Engineer: The target is a Maf-like protein from a marine metagenome.

Target sequence: MGKPEDKAMAQNMLKTLSGKTHHVYTGVCLKWADKNIHHLFAEITMVTFRELSEADINHYIESCPPYDKAGSYGIQDWSAVFVKEIKGCYDNVVGFPISRFYEELKKLGINLLDSLSESS

Starting minibinder: MEEVEEEAKYPASEEMKRLFKKALKMMKKIMKPGETVIIPVEQAHLVYDEKTGKLKVIGKPRVFRIFRRKKR

Analyst: All structures and binding effects here are model predictions, so experiments might show something different.

Engineer: The first trial is Phe20Met+Met26Arg+Gln43Asn. On the binder's first helix, Phe20 packs against target Phe96 and Met26 against Leu112. Gln43, on its second strand, touches target Val24 and hydrogen bonds to Thr26 and the Asn92 backbone.

Analyst: This is expected to be a much weaker binder, and it has no reliable pose. Losing an aromatic ring, putting charge beside a leucine or shortening a hydrogen-bonding side chain could each contribute. The starting design remains the parent sequence.

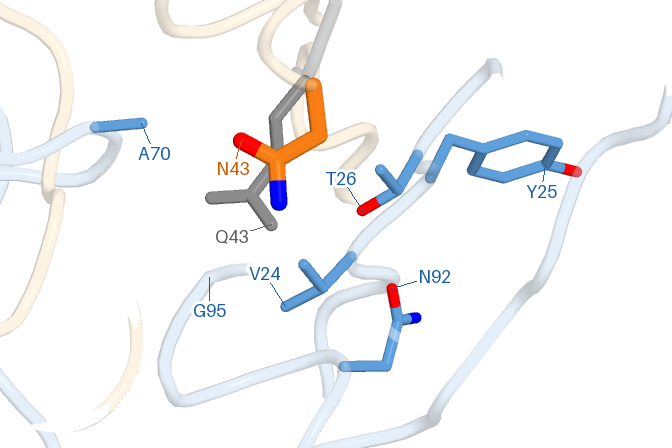
Gln43Asn near target Val24, Thr26 and Asn92, with the variant laid onto the earlier pose, the old side chain gray, the new one orange and target residues blue. Throughout, dashed lines are the polar contacts of just the one model drawn; the text goes by what most predictions agree on, which may be fewer bonds.

Engineer: What about Glu15Tyr? This helix glutamate rests against target Gln76.

Analyst: Predicted affinity is essentially unchanged, so the parent sequence stays. Tyrosine leans on target Val94 instead, apparently trading one contact for another of similar value.

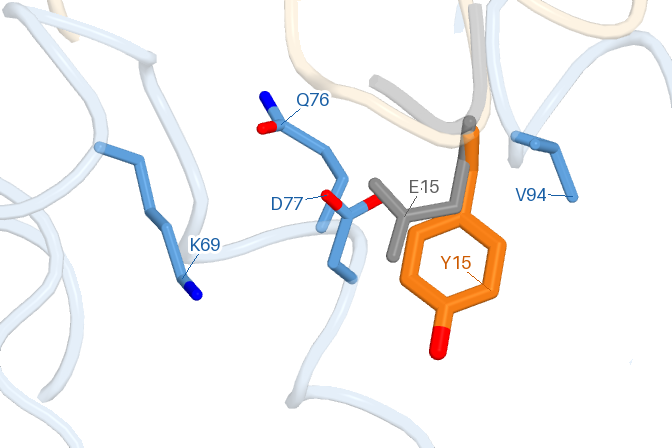
Glu15Tyr with target Gln76 and Val94.

Engineer: And Ala44Ile? That strand alanine makes a backbone hydrogen bond with target Tyr25.

Analyst: The replacement is computed to be neutral and is not kept. The bond persists, and binder Ala23 gains contact with target Phe96. Isoleucine's extra bulk finds no partner, suggesting that this position works through its backbone.

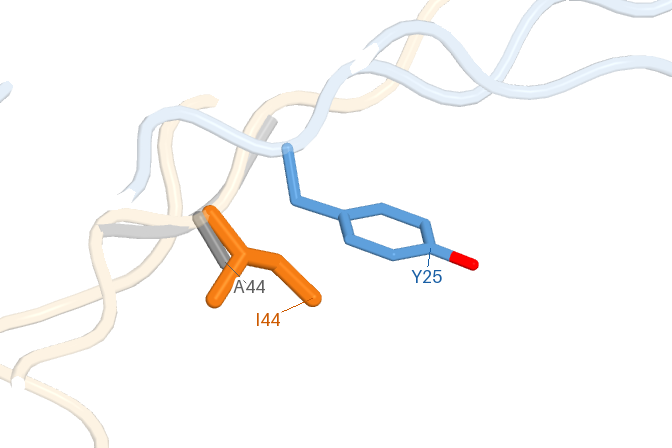
Ala44Ile beside target Tyr25.

Engineer: Take Val37Thr+His45Phe+Leu46Phe, all on that strand. Val37 touches target Trp32, and His45 touches His22, Val24 and Tyr73. Leu46 lies against target Tyr25 and pairs with the His23 backbone.

Analyst: Together they are expected to reduce affinity, and we drop them. The binder cannot be placed with confidence. Threonine's hydroxyl may suit the tryptophan poorly, or the phenyl rings may crowd the strand, but these effects cannot be separated.

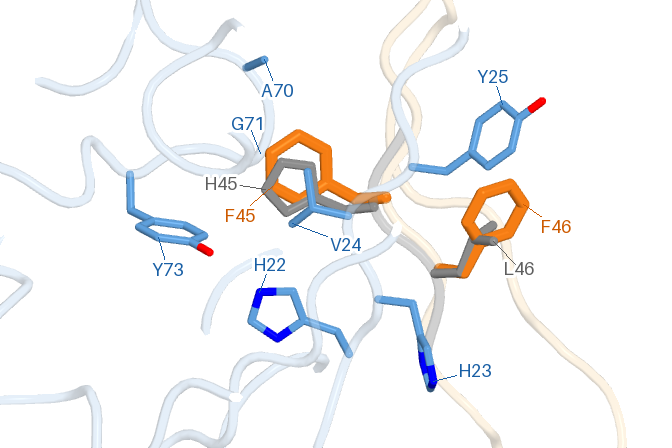
His45Phe and Leu46Phe near target His22, His23, Tyr25 and Tyr73.

Engineer: How does Ala44Glu fare, at the alanine paired with target Tyr25?

Analyst: Little change in affinity is expected, and alanine stays. The backbone bond survives, while binder Met26 picks up target Leu113. Small, branched and charged side chains all behave alike here, as one would anticipate if the backbone does the work.

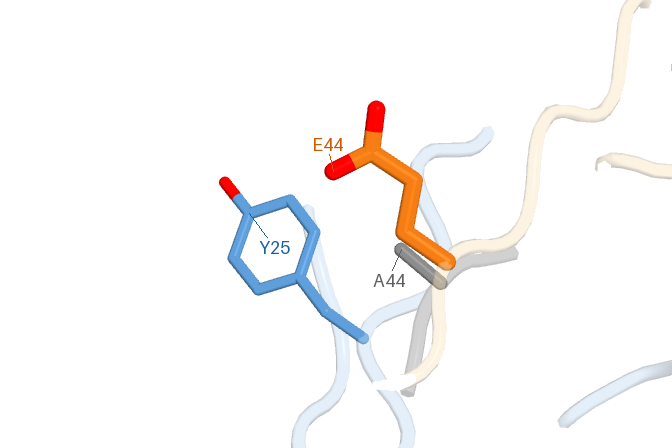
Ala44Glu beside target Tyr25.

Engineer: Consider Met27Leu+Ile58Gly+Arg62Ile. Helix residue Met27 contacts target Trp32, Phe101 and Leu112. Ile58, in a loop, meets target Met13 and Leu17, and Arg62, on the fourth strand, meets Ala70.

Analyst: The combination is computed to make no real difference and is set aside. Leu27 keeps Trp32 and Leu112 but loses Phe101, Gly58 only grazes the target's N-terminus, and Ile62 has no lasting partner. New contacts may compensate: binder Pro11 and His45 form backbone hydrogen bonds with target Lys3 and Met1, respectively, and binder Val47 reaches Thr16.

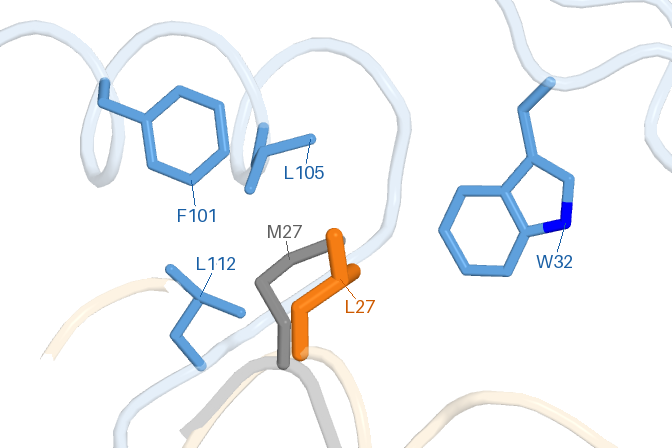
Met27Leu among target Trp32, Phe101, Leu105 and Leu112.

Engineer: What does Val47Met do? This strand valine sits against target His22.

Analyst: It is expected to enhance affinity, and the variant becomes the parent sequence. Methionine reaches target Thr16, Leu17 and Lys20, though binder Val41 loses Val28. A long, flexible, nonpolar side chain probably covers surface at the end of the target helix that valine is too short to fill.

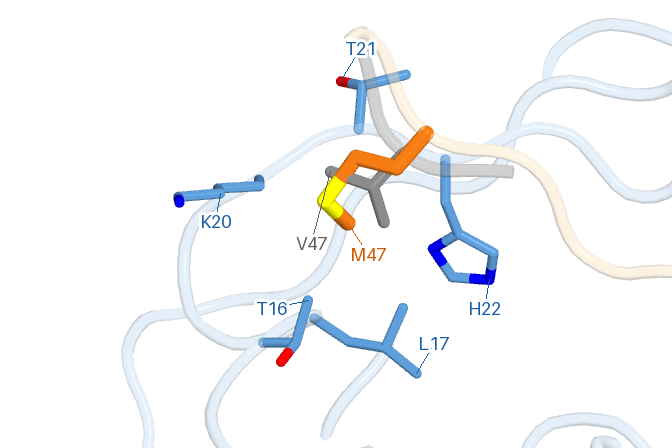
Val47Met with target Thr16, Leu17, Lys20 and His22.

Engineer: Next comes Glu15Asn+Ile39Met. Glu15 now touches target Gln76 and Val94, while Ile39, on the strand, packs against Leu30 and Phe101.

Analyst: Predicted binding is about level, so neither carries forward. Asn15 retains only Val94. Met39 keeps its partners and adds target Val28, and binder Thr36 regains a backbone hydrogen bond to Asp34. Position 39 seems able to accommodate either hydrophobic shape, although a gain and a loss could be cancelling.

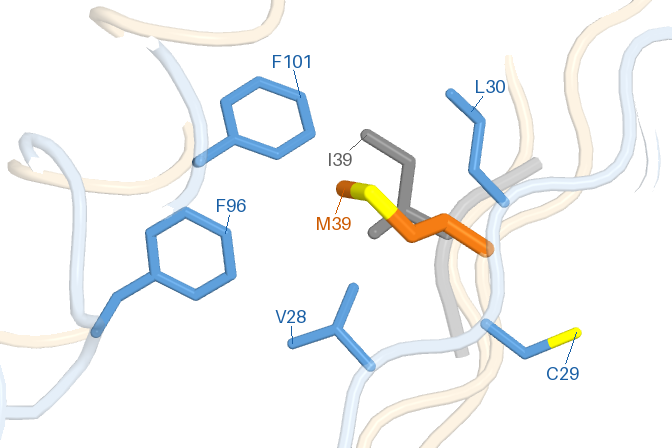
Ile39Met with target Val28, Leu30 and Phe101.

Engineer: And Ile30Met+Ile58Tyr? Ile30, at the helix end, contacts target Trp32 and Ser115, and loop residue Ile58 contacts Met13.

Analyst: That pair is computed to be strongly unfavorable and is discarded. No dependable pose emerges. A longer side chain at 30 or a bulky ring at 58 might not fit, but there are no contacts to tell us which.

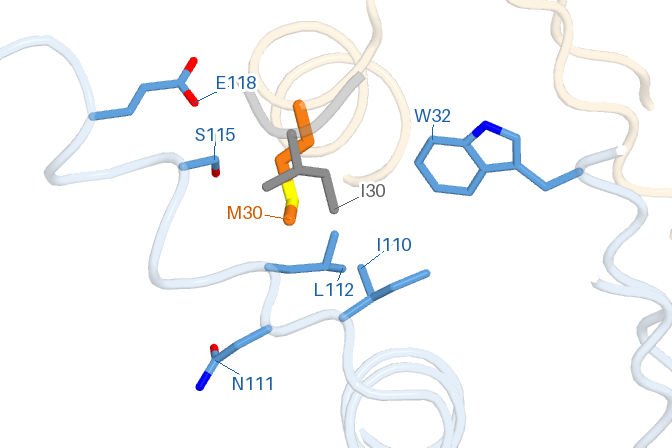
Ile30Met near target Trp32, Leu112 and Ser115.

Engineer: What of Lys29Pro+Val41Ala+Arg62Leu? Helix residue Lys29 touches target Ser115, and strand residue Val41 touches Phe96. Arg62 lies along target Asp68, Lys69 and Ala70, hydrogen bonding to the Asp68 backbone.

Analyst: A weaker binder is expected, so the parent sequence stands. Pro29 still meets Ser115, Ala41 touches Val28 instead of Phe96, Leu62 has no stable contact, and binder His45 loses His22. Proline may strain the helix, and alanine covers less nonpolar surface. Arginine's loss may also matter, although Ile62 was tolerated in another combination.

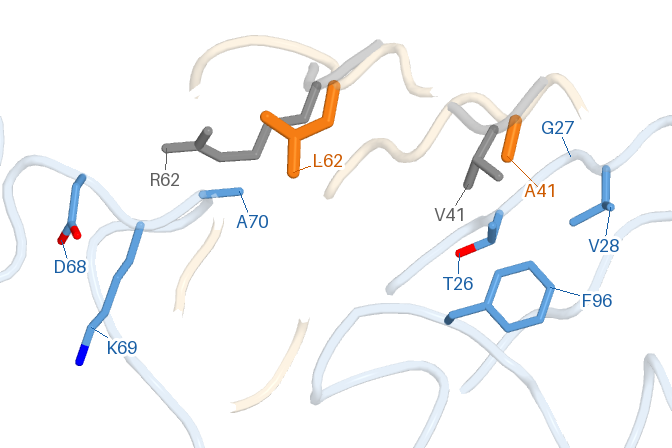
Arg62Leu and Val41Ala with target Asp68, Lys69, Ala70, Val28 and Phe96.

Engineer: How about Leu19Phe alone? This helix leucine nestles among target Asp91, Val94, Phe96 and Ile98.

Analyst: Phenylalanine is expected to reduce affinity, so leucine stays. The ring has the same neighbors, but binder Lys22 loses target Ile98, while Thr36 gains its backbone bond to Asp34. The site probably suits leucine's size, with a rigid ring disturbing nearby packing.

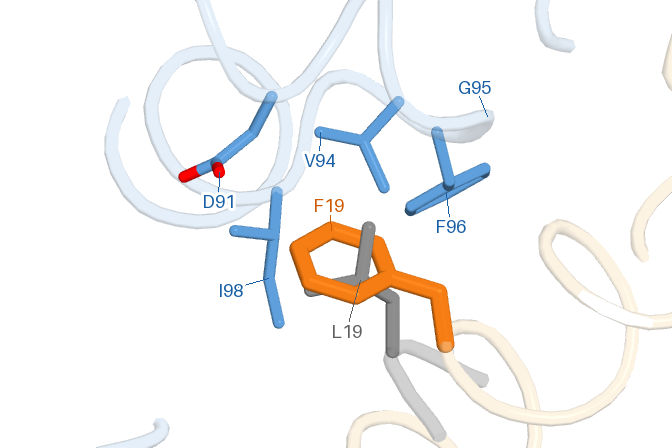
Leu19Phe among target Asp91, Val94, Phe96 and Ile98.

Engineer: Then there is Ile30Val+Ile38Glu. Ile30 touches target Trp32 and Ser115, and strand residue Ile38 pairs with the Lys31 backbone.

Analyst: These are computed to be favorable, and both enter the parent sequence. Val30 keeps Trp32 and exchanges Ser115 for the nonpolar Ile110 and Leu112. Glu38 retains the backbone bond and also lies against Lys31, and binder Thr36 bonds to Asp34. Snugger packing or attraction between opposite charges could explain it, though neither replacement is tested alone.

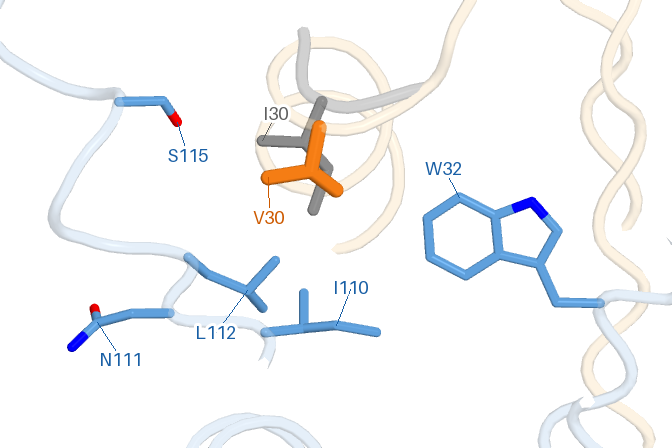
Ile30Val with target Trp32, Ile110, Leu112 and Ser115.

Engineer: What happens with Met47Arg? The methionine currently contacts target Thr16, Leu17, Lys20 and His22.

Analyst: It is expected to reduce affinity sharply, and methionine is retained. Arginine holds on to Thr16 alone, despite added contacts elsewhere between binder Met26 and target Leu116, and binder Gln43 and target Thr26. Length is evidently not enough: a positive charge probably sits badly beside Leu17 and Lys20.

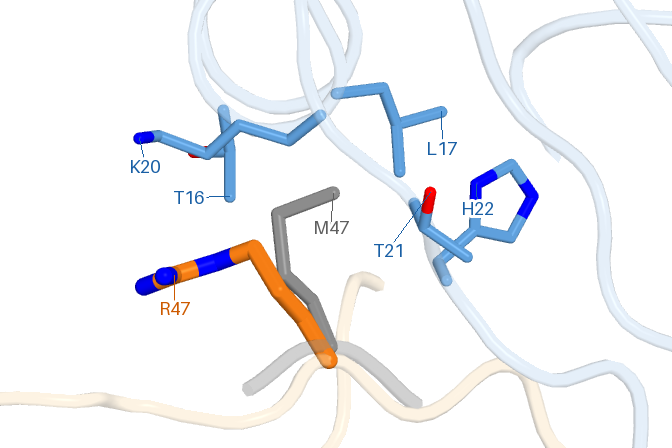
Met47Arg near target Thr16, Leu17, Lys20 and His22.

Engineer: And Tyr10Met? That loop tyrosine only brushes target Lys69.

Analyst: No appreciable shift in affinity is predicted, and tyrosine remains. Methionine makes no consistent contact, so this position seems to contribute little to the interface.

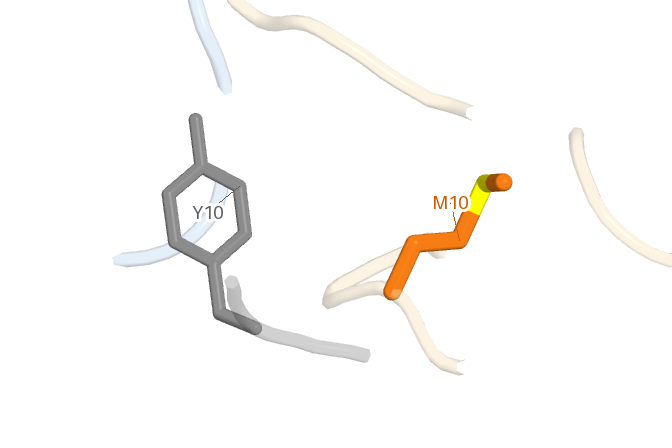
Tyr10Met, with the old binder laid onto the new pose and no target residue close enough to draw.

Engineer: Consider Met26Arg+Gln43His. Met26 rests on target Leu112, while Gln43 touches Val24 and hydrogen bonds to Thr26 and the Asn92 backbone.

Analyst: This variant is expected to be a far weaker binder and is not adopted. Its placement is too uncertain to read contacts from. Both trials containing Met26Arg fare badly, which suggests that charge is unwelcome against Leu112, but both also alter position 43.

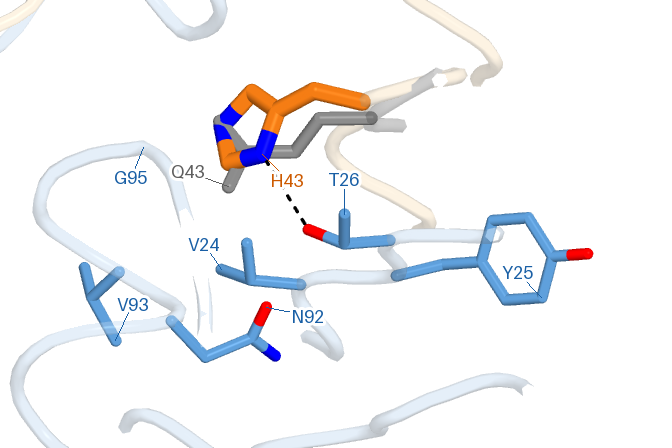
Gln43His near target Val24, Thr26 and Asn92.

Engineer: What about Glu42Val+Gln43His+His45Met, all on the second strand? Glu42 pairs with the backbone of target Gly27, Gln43 has those same contacts with Val24, Thr26 and Asn92, and His45 now touches Val24.

Analyst: The set is expected to enhance affinity, and it gives the new parent sequence. Val42 preserves the backbone bond, His43 hydrogen bonds to Thr26 and packs against Gly95, and Met45 reaches Leu17, His22 and Tyr73. Valine's preference for strands and methionine's nonpolar reach may both help, though the credit cannot be divided. Since His43 is acceptable here, suspicion for the previous trial falls more heavily on Met26Arg.

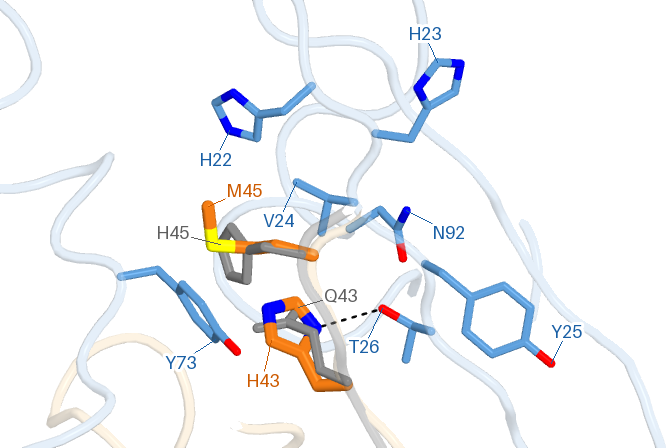
His45Met and Gln43His with target His22, Val24, Thr26 and Tyr73.

Engineer: How does Pro40Ala compare? This strand proline shares a backbone hydrogen bond with target Cys29 and packs against Cys29 and Lys31.

Analyst: Its computed effect is negligible, so proline stays. Alanine keeps the bond but gives up the packing, and binder Met45 loses Leu17. The backbone pairing seems to matter more than the ring.

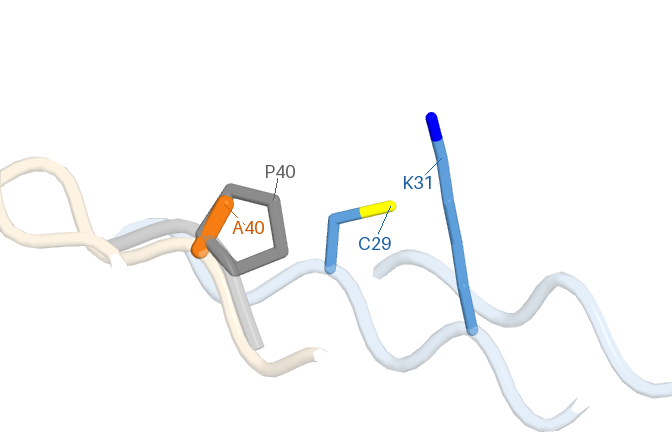
Pro40Ala beside target Cys29 and Lys31.

Engineer: And Met16Trp? This helix methionine lies on target Val94 and Gly95.

Analyst: Tryptophan is computed to be unfavorable and is left out. It touches the same residues, but binder Met45 shifts from target Leu17 and His22 to Val24. The large ring may nudge the binder out of position without gaining a partner of its own.

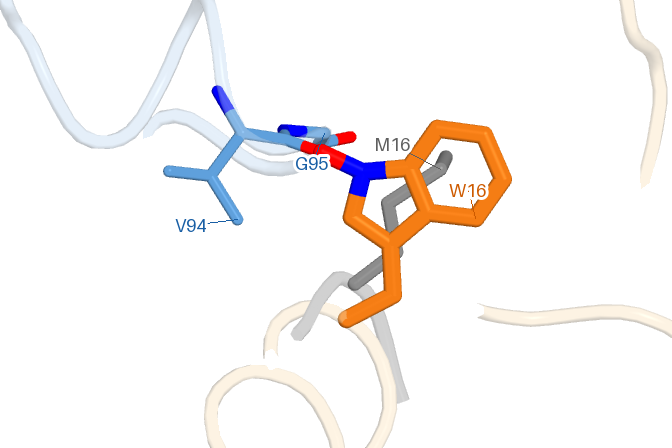
Met16Trp against target Val94 and Gly95.

Engineer: Which design comes out best overall?

Analyst: The one carrying Ile30Val+Ile38Glu+Glu42Val+Gln43His+His45Met+Val47Met. It is expected to be a much stronger binder than the starting design, and its interface is predicted with confidence.

Final sequence: MEEVEEEAKYPASEEMKRLFKKALKMMKKVMKPGETVEIPVVHAMLMYDEKTGKLKVIGKPRVFRIFRRKKR

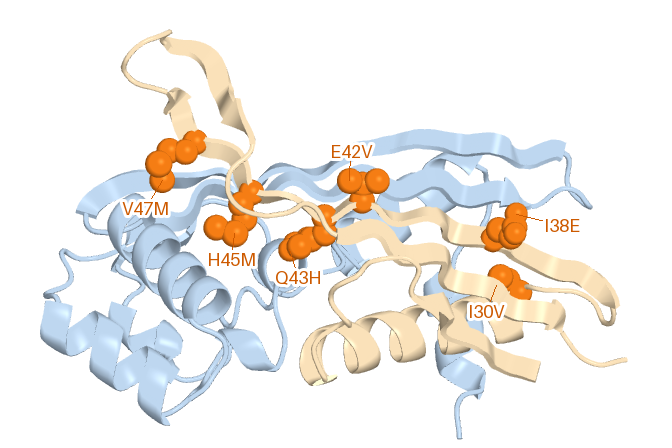
The whole final complex, with the target pale blue, the binder pale orange and the side chains that differ from the start as orange spheres.

Engineer: So what does this target want from a binder?

Analyst: The predictions favor a strand paired along the target's own, with a helix covering the hydrophobic surface beside it. Binder positions 38, 40, 42, 44 and 46 bond to the backbones of target Lys31, Cys29, Gly27, Tyr25 and His23. Side chains can vary at 44 and, to some extent, 40, while glutamate at 38 and valine at 42 belong to favorable combinations.

The clearest preference is at 47, for a long nonpolar side chain such as methionine reaching target Thr16, Leu17 and Lys20. The best design also has methionine at 45 near target Tyr73, a hydrogen bond from 43 to Thr26, and hydrophobic residues at 37, 39 and 41.

On the helix, the predictions favor methionine at 16 and leucine at 19 near target Val94. The best design keeps Phe20 against target Phe96 and uses Met26, Met27 and Val30 to cover the patch formed by Trp32, Phe101 and Leu112. Positions 10 and 15 appear forgiving.

They argue against arginine at 47, tryptophan at 16 and phenylalanine at 19. Arginine at 26 is probably also worth avoiding, as is proline at 29, though the evidence against those comes only from combined replacements.